# Exploring a minibinder for a Mucilaginibacter acetyltransferase

The target is a ribosomal-protein-alanine N-acetyltransferase from Mucilaginibacter: MLNLPPYNEFPELQYDNIIMRQISTTDIANIIDICVYDGKWAVTAHDAQEILNKIDKDYQDGNSIHWGIVDIGKNIIVGSCGYYRGFDNDTGEMGFILKSEFRGKGYMLTAVNLAANYGLMDIGLKKVIAITSNRNIKTKNLLSRAGFEIDRVLADEDIQYKYC

The starting binder has 68 residues: SLREEYERLLARYEAGDASEELRREIDRLYDAVQAAMEKRPGRAVQDGDPLAELNREVAILRHAAEQR

Modelled complex:
């Protein structure tokens, strides 16, 4: 049986200088440029608030959990990582995005490992996956370094990776 | 291509075109990019994906043109 959200306390995760915590309304000005949901990008603070409301609804419904990635020394969100498509068949699909100025610095590798381990160990998932385009070389390399392996090839040249 | 259409419309916008016709063309491009995004399985990862990046750029242009 899965330990699904919502939880009494939102789980914060930490490794080294990186904290993964709940994204809140006070983060909105900082996250507009990475705030996307169902293919729709936030352009205004109002857009970003509407996206956070939907994320919170999905969390309260037991269908998602999303963390903001924070460098302790900067005290701002540099990206996000989490599960967003429910947990059918004890499987969690990860989504993640990093602000462009923070790419290539190890933030996402750490965040993906923390979230994947949380899914397996604390939610009780049997399988953690991520899906990316075959043309997205940087994400394919990140997933491989994080311990994912190619699981299957999907339509339209998308690749499903599985965390091992 | 959708990228080529974006570059053409951006150039008109940056040249000062404030016409309703440009706004309608930008809206059509926005709708085309949304349709292309909806056809894709696995929309979880946005970094480094050319279509996702175009989606963001078109959303920004659309908003800017509406404000002009």
């Amino acid at each position: 049986m899965l330990n699904l959200p919502p939880y009494n306390e939102f789980p914060e995760l930490q490794y080294d200088n990186i904290i993964m915590r709940q994204i809140s309304t006070t983060d909105i000005a900082n996250i507009i440029d990475i705030c996307v949901y169902d293919g729709k990008w936030a352009v205004t603070a109002h857009d970003a608030q509407e996206i956070l409301n939907k994320i919170d609804k999905d969390y309260q419904d037991g269908n998602s959990i999303h963390w903001g990635i924070v460098d302790i020394g900067k005290n701002i969100i540099v990206g996000s990582c989490g599960y967003y498509r429910g947990f059918d068949n004890d499987t969690g699909e990860m989504g993640f995005i990093l602000k462009s100025e923070f790419r290539g610095k190890g933030y996402m590798l750490t965040a993906v490992n923390l979230a994947a381990n949380y899914g397996l160990m604390d939610i009780g998932l049997k399988k953690v996956i991520a899906i990316t385009s075959n043309r997205n070389i940087k994400t394919k390399n990140l997933l491989s370094r994080a311990g994912f392996e190619i699981d299957r090839v999907l339509a339209d040249e998308d690749i499903q990776y599985k965390y091992c | 291509s959708l990228r080529e259409e974006y570059e053409r419309l951006l150039a008109r916008y940056e040249a000062g075109d404030a016409s309703e016709e440009l706004r309608r063309e930008i809206d059509r491009l926005y709708d085309a990019v949304q349709a292309a995004m909806e056809k894709r399985p696995g929309r979880a990862v946005q970094d480094g994906d050319p279509l996702a990046e175009l989606n963001r750029e078109v959303a920004i242009l659309r908003h800017a043109a509406e404000q002009r």

A long binder loop lies across the target's strands, near Phe96 and Asp158, while the binder's third helix meets the target loop around Trp41. Every structure and binding outcome here is computed rather than measured. Each mutant is made from and compared with the reference, the best design so far.

## 1. What does serine do at position 18?

A18S is predicted to be tolerated. Neither alanine nor serine makes steady contact with the target from this binder loop, so the starting design remains the reference.

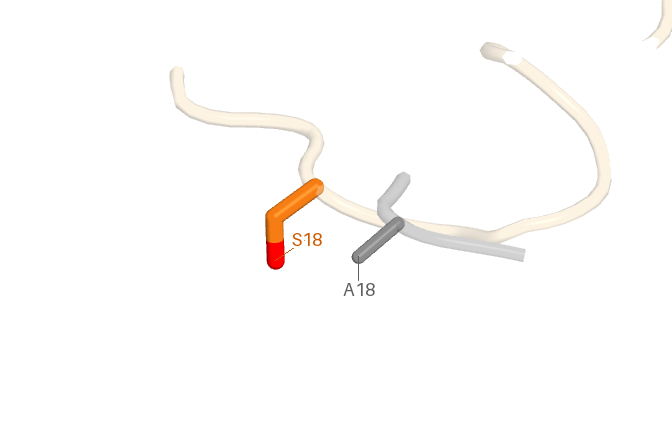
A18S, with no target residue near enough to draw; close-ups show old side chains in gray, new ones in orange and target residues in blue. Only one of the repeated predictions is pictured each time, with dashes for its possible hydrogen bonds; only those that persist from model to model count as bonds in the text.

## 2. What happens with Ile45 and Arg66?

With V45I/E66R, predicted binding is much stronger, and this mutant becomes the reference. Binder Ile45 rests against target Phe96 and Thr139, as valine did, and its extra carbon may fill the space better. Binder position 66 has no lasting contact either way, though this pair alone cannot assign the credit.

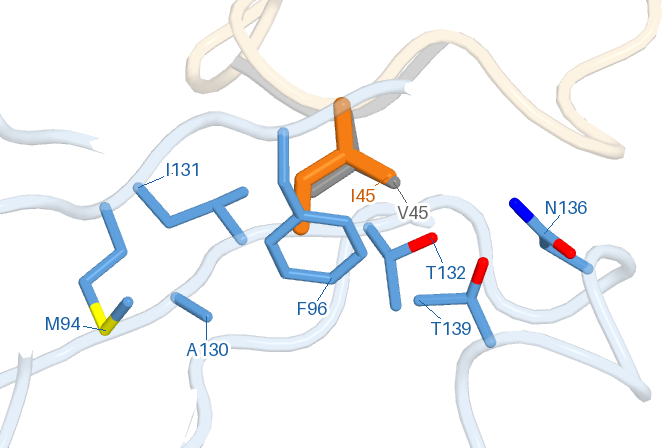
V45I, with target Phe96, Ile131 and Thr139.

## 3. How does glycine fare in the third helix?

A52G is predicted to bind much more tightly and is carried forward. Binder Ala52 only grazed target Trp41, whereas Gly52 hydrogen-bonds to it through the backbone. Losing the methyl group might ease the approach, but the contacts do not establish that as the cause.

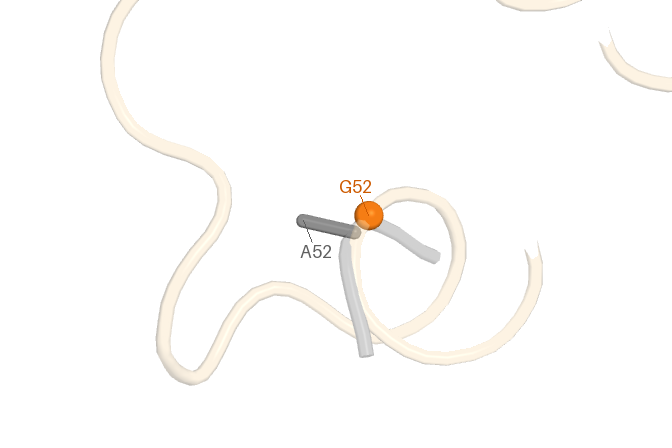
A52G, with no target residue close enough to show.

## 4. What if position 45 returns to valine?

I45V is predicted to be severely damaging. Binder Val45 makes a backbone hydrogen bond with target Phe96 but lacks isoleucine's packing against Phe96 and Thr139. This isolated reversal suggests that isoleucine's extra bulk contributed to the gain in mutant 2.

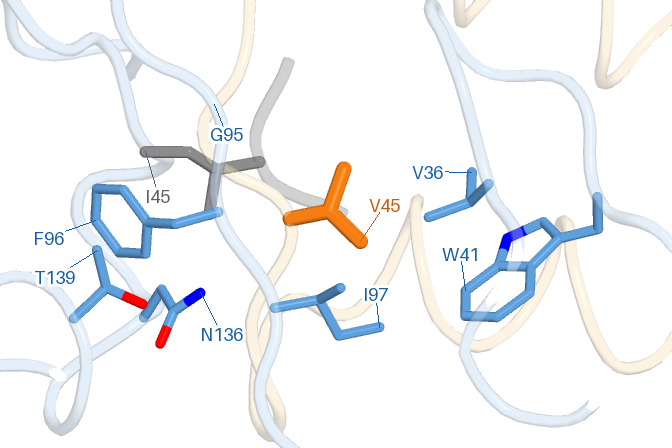
I45V, with target Val36, Phe96 and Thr139.

## 5. How does lysine compare with arginine at position 43?

R43K is predicted to be advantageous, giving a new reference. Binder Arg43 formed a salt bridge with target Asp38 and a backbone hydrogen bond to Tyr84, but sat near the target's positive Arg85. Lys43 instead leans on target Tyr84 and bonds through its backbone to Glu93. Relief from charge repulsion may outweigh the lost salt bridge.

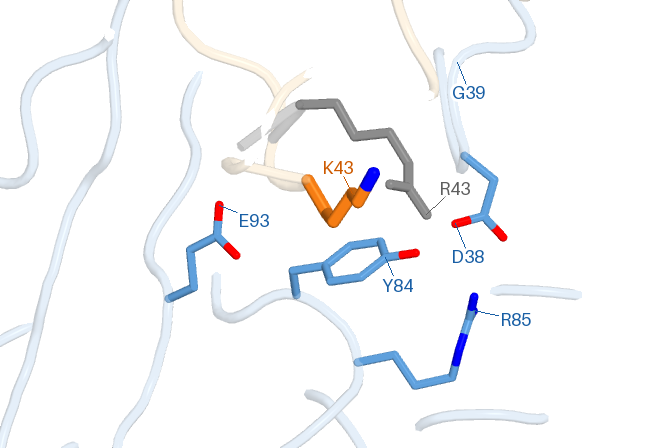
R43K, with target Asp38, Tyr84, Arg85 and Glu93.

## 6. What do Lys41 and Asn44 do to the loop?

Predicted binding is far weaker for P41K/A44N. Binder Pro41 lay against target Leu154 and Asp158, and binder Ala44 touched and hydrogen-bonded to target Glu93. Neither replacement holds a steady contact. Losing proline's rigidity or crowding position 44 could each be responsible.

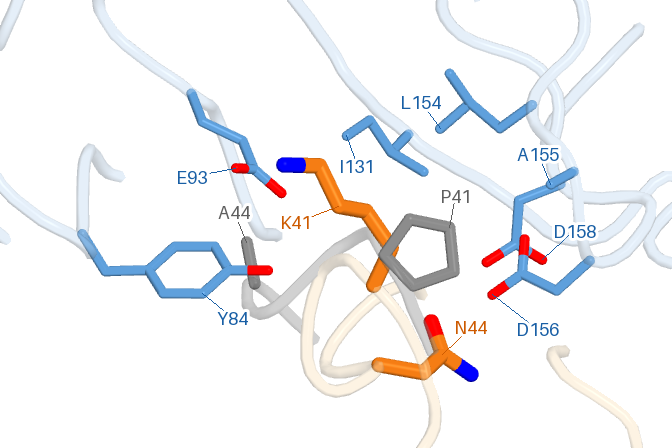
P41K/A44N, with target Glu93, Leu154 and Asp158.

## 7. What does an aromatic ring do at position 46?

Q46F is predicted to bind much more weakly. Binder Gln46 hydrogen-bonds to the target backbone at Met94 and Ile131. Phenylalanine nestles against target Gly95, Phe96, Thr132 and Thr139 but cannot make those bonds, suggesting that added packing is a poor substitute for a polar partner here.

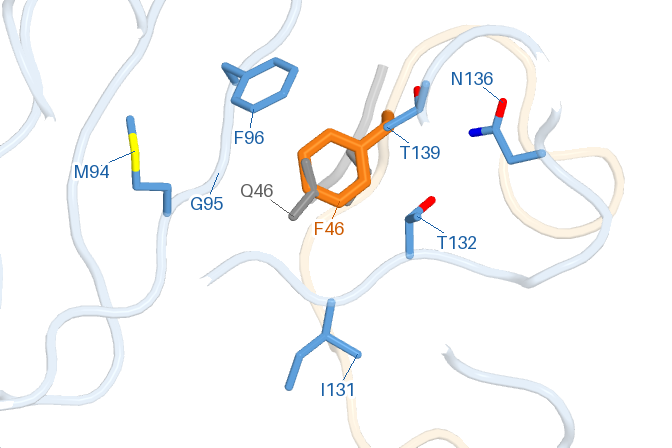
Q46F, with target Met94, Phe96, Ile131 and Thr132.

## 8. What follows from Met1 and Pro44?

S1M/A44P is predicted to be highly damaging. Binder position 1 has no steady contact before or after, while Pro44 loses alanine's hold on target Glu93. Proline restricts the backbone and has no amide hydrogen to donate, making it the likelier culprit, though it is not tested alone.

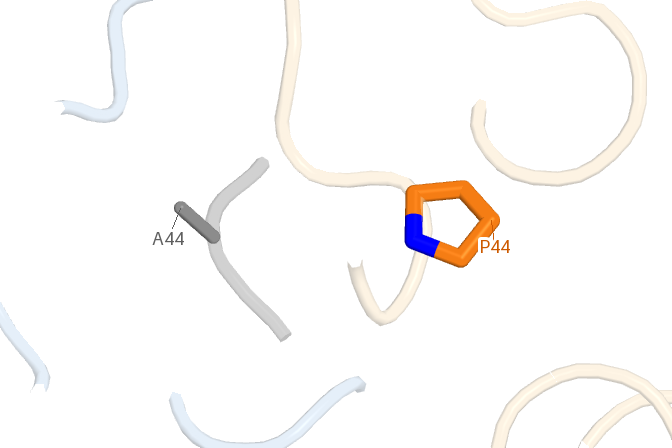
A44P, with the old binder overlaid on the new pose and no target residue near enough to draw.

## 9. How does leucine behave at position 50?

P50L leaves predicted binding about the same. Binder Pro50, in the third helix, only brushes target Ser133 and Asn136, and leucine finds no steady partner. There seems to be little at stake, and the reference keeps proline.

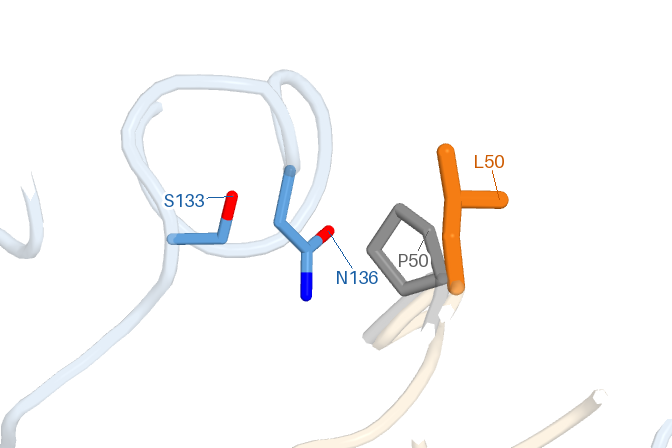
P50L, with target Ser133 and Asn136.

## 10. What changes with threonine at position 47?

D47T is predicted to be tolerated, though it does not displace the reference. Like aspartate, binder Thr47 hydrogen-bonds with target Phe96, Leu98, Asn136 and Thr139. The salt bridge to target Arg103 becomes a hydrogen bond, and binder Glu53 picks up a salt bridge to that arginine. A small polar residue appears sufficient, perhaps helped by this compensation.

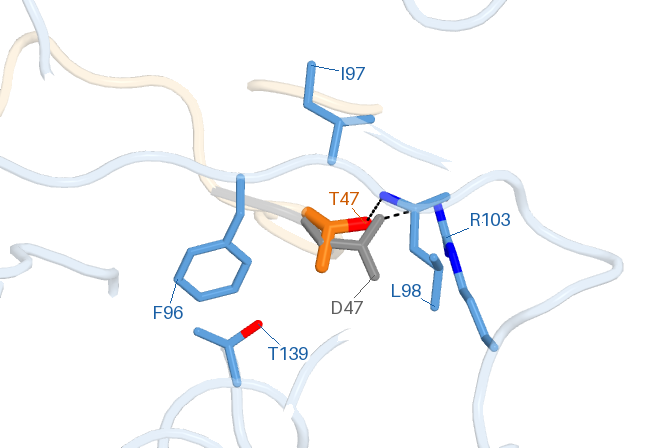
D47T, with target Phe96, Leu98 and Arg103.

## 11. What does reversing the charge at position 40 do?

R40E makes predicted binding much weaker. Binder Arg40 forms a salt bridge with target Asp158, whereas glutamate puts a negative charge beside both Asp156 and Asp158. Attraction probably turns into repulsion, and a new salt bridge from binder Lys43 to Asp158 does not make up for it.

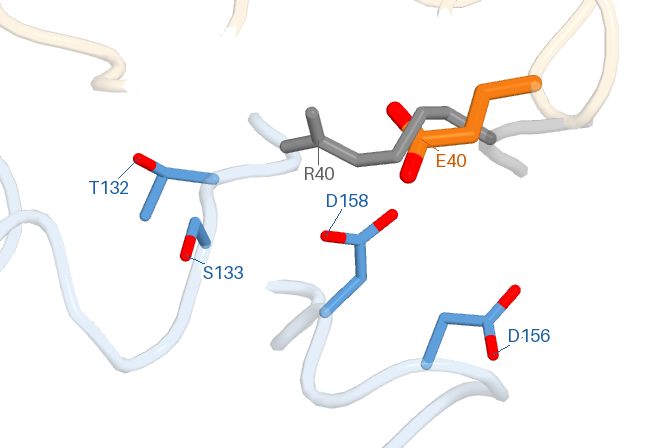
R40E, with target Asp156 and Asp158.

## 12. How does leucine fare at position 56?

R56L is predicted to bind more weakly. From the third helix, binder Arg56 touches target Trp41 and Asp33, hydrogen-bonding to the latter's backbone. Leucine keeps only the tryptophan contact, so arginine's reach and polar tip likely matter.

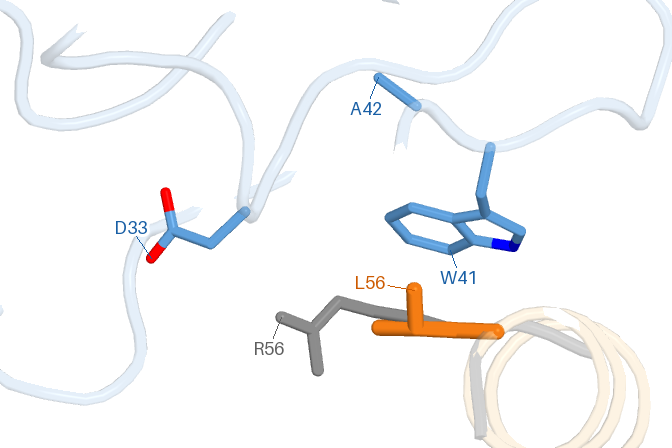
R56L, with target Asp33 and Trp41.

## 13. What does asparagine do in the second helix?

Y30N has essentially no effect on predicted binding and is not kept. Binder Tyr30 only skims target Lys40, and the smaller asparagine loses even that. The ring apparently adds little to the interface.

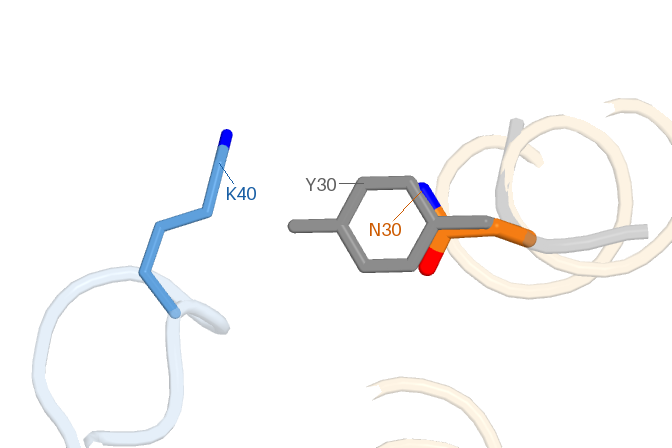
Y30N, with target Lys40.

## 14. What about an uncharged residue at position 40?

For R40L, predicted binding is far weaker. Binder Leu40 hardly reaches target Asp158 and cannot replace arginine's salt bridge. Since leucine brings no repulsion, the result suggests that avoiding negative charge is not enough here.

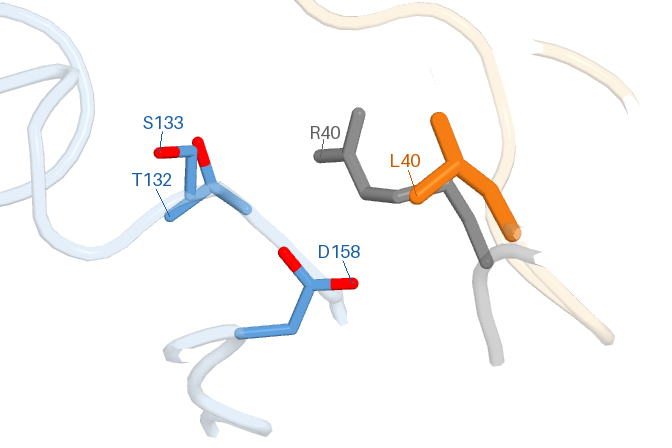
R40L, with target Thr132, Ser133 and Asp158.

## 15. What happens with Trp40 and Met45?

R40W/I45M is predicted to be very damaging, and the binder shifts on the target. Binder Trp40 trades the Asp158 salt bridge for contact with target Ile131 and Leu154. In this reference, binder Ile45 touches target Val36 and shares a backbone hydrogen bond with Phe96; methionine spreads onto Tyr84 and Gly95 but loses that bond. Removing arginine fits the other results at position 40, so methionine's own effect is unclear.

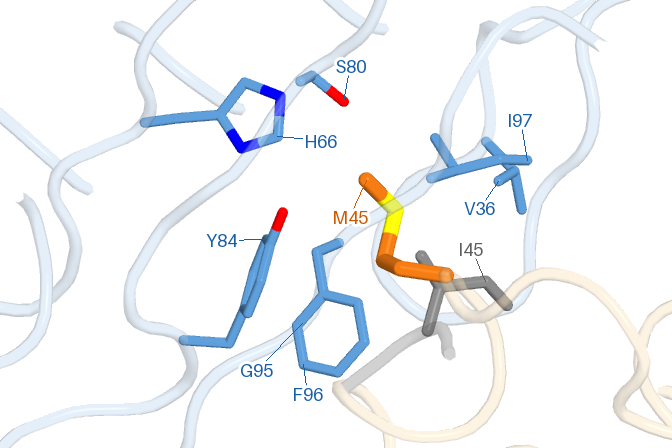
I45M, with target Val36, Tyr84, Gly95 and Phe96.

## 16. What if positions 44 and 52 swap residues?

A44G/G52A is predicted to be tolerated, and the reference stands. Binder Gly44 keeps the backbone hydrogen bond to target Glu93, and binder Ala52 keeps the one to target Trp41. That bond therefore does not require glycine, leaving the gain in mutant 3 without a simple explanation. Binder Arg40 also loses its salt bridge without a net penalty, so the two mutations may have offsetting effects.

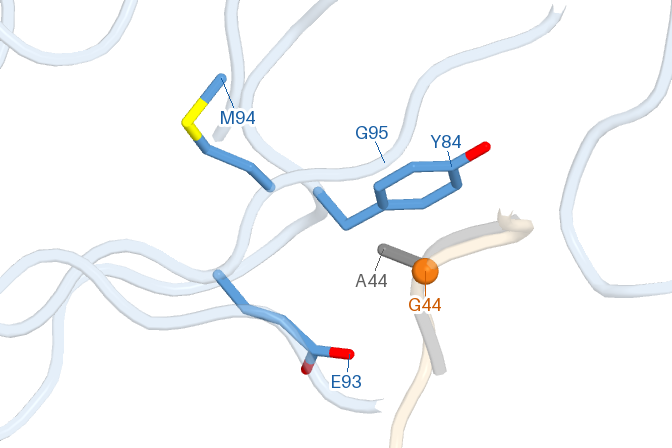
A44G, with target Tyr84 and Glu93.

## 17. How do leucines at positions 46 and 59 fare?

Q46L/A59L is predicted to bind far more weakly. Binder Leu59 makes fuller contact with target Trp41 and Val43 than alanine did. Binder Leu46, like phenylalanine earlier, gains packing but gives up the hydrogen bonds to target Met94 and Ile131. The parallel points to position 46, although Leu59 is not tested separately.

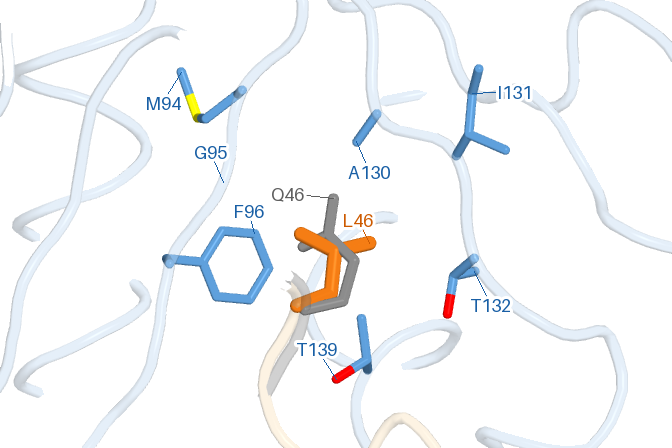
Q46L, with target Met94, Phe96 and Ile131.

## 18. What do Phe42 and Met63 bring?

With G42F/H63M, predicted binding is much weaker. Binder Met63 touches target Val43 just as histidine did. Binder Gly42 lay loosely by target Glu93 and Ile131, while phenylalanine presses against Asp158, with which binder Arg40 loses close packing. The ring may crowd the loop, but either mutation could contribute.

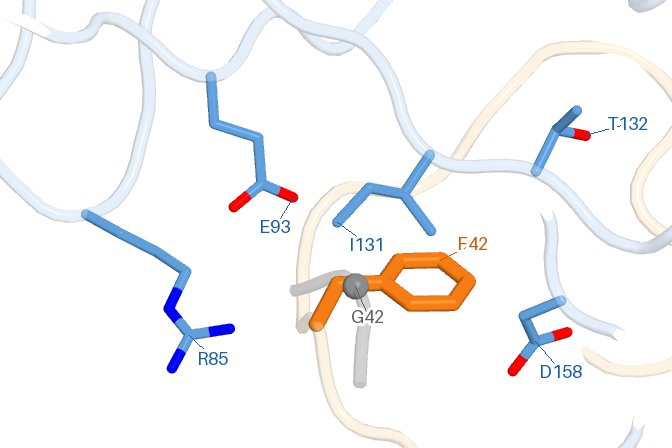
G42F, with target Glu93, Ile131 and Asp158.

## What the target wants from a binder

The best design is mutant 5, which carries R43K/V45I/A52G/E66R and is predicted to bind much more tightly than the start: SLREEYERLLARYEAGDASEELRREIDRLYDAVQAAMEKRPGKAIQDGDPLGELNREVAILRHAARQR

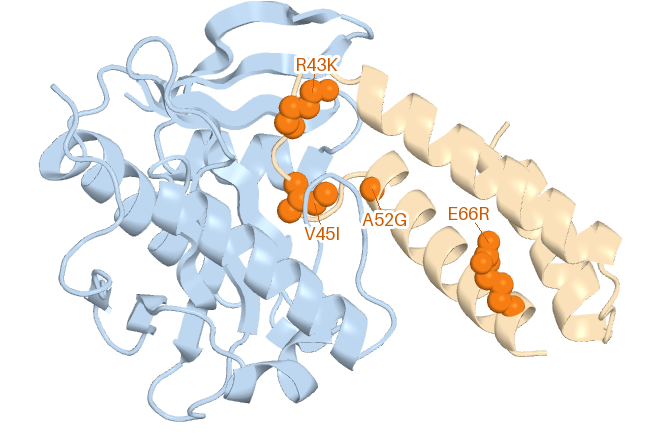
The final complex, with the target in pale blue, the binder in pale orange and side chains that differ from the start as orange spheres.

The predictions favor an interface carried by binder loop positions 40 to 47. They prefer arginine at 40 facing target Asp158, lysine at 43 beside target Tyr84, isoleucine at 45 near target Val36 and Phe96, and glutamine at 46 to hydrogen-bond with the target backbone. Binder position 47 accepts aspartate or threonine near target Arg103. Evidence from paired mutations also supports keeping binder Pro41, Gly42 and a small residue at 44.

In the binder's third helix, the models favor Arg56 reaching target Asp33 and Trp41 and, less certainly, Gly52. Binder positions 18, 30 and 50 tolerate the substitutions tried. The changes to avoid are an acidic or hydrophobic residue at 40, valine at 45, hydrophobic replacements at 46 or 56, and probably asparagine or proline at 44.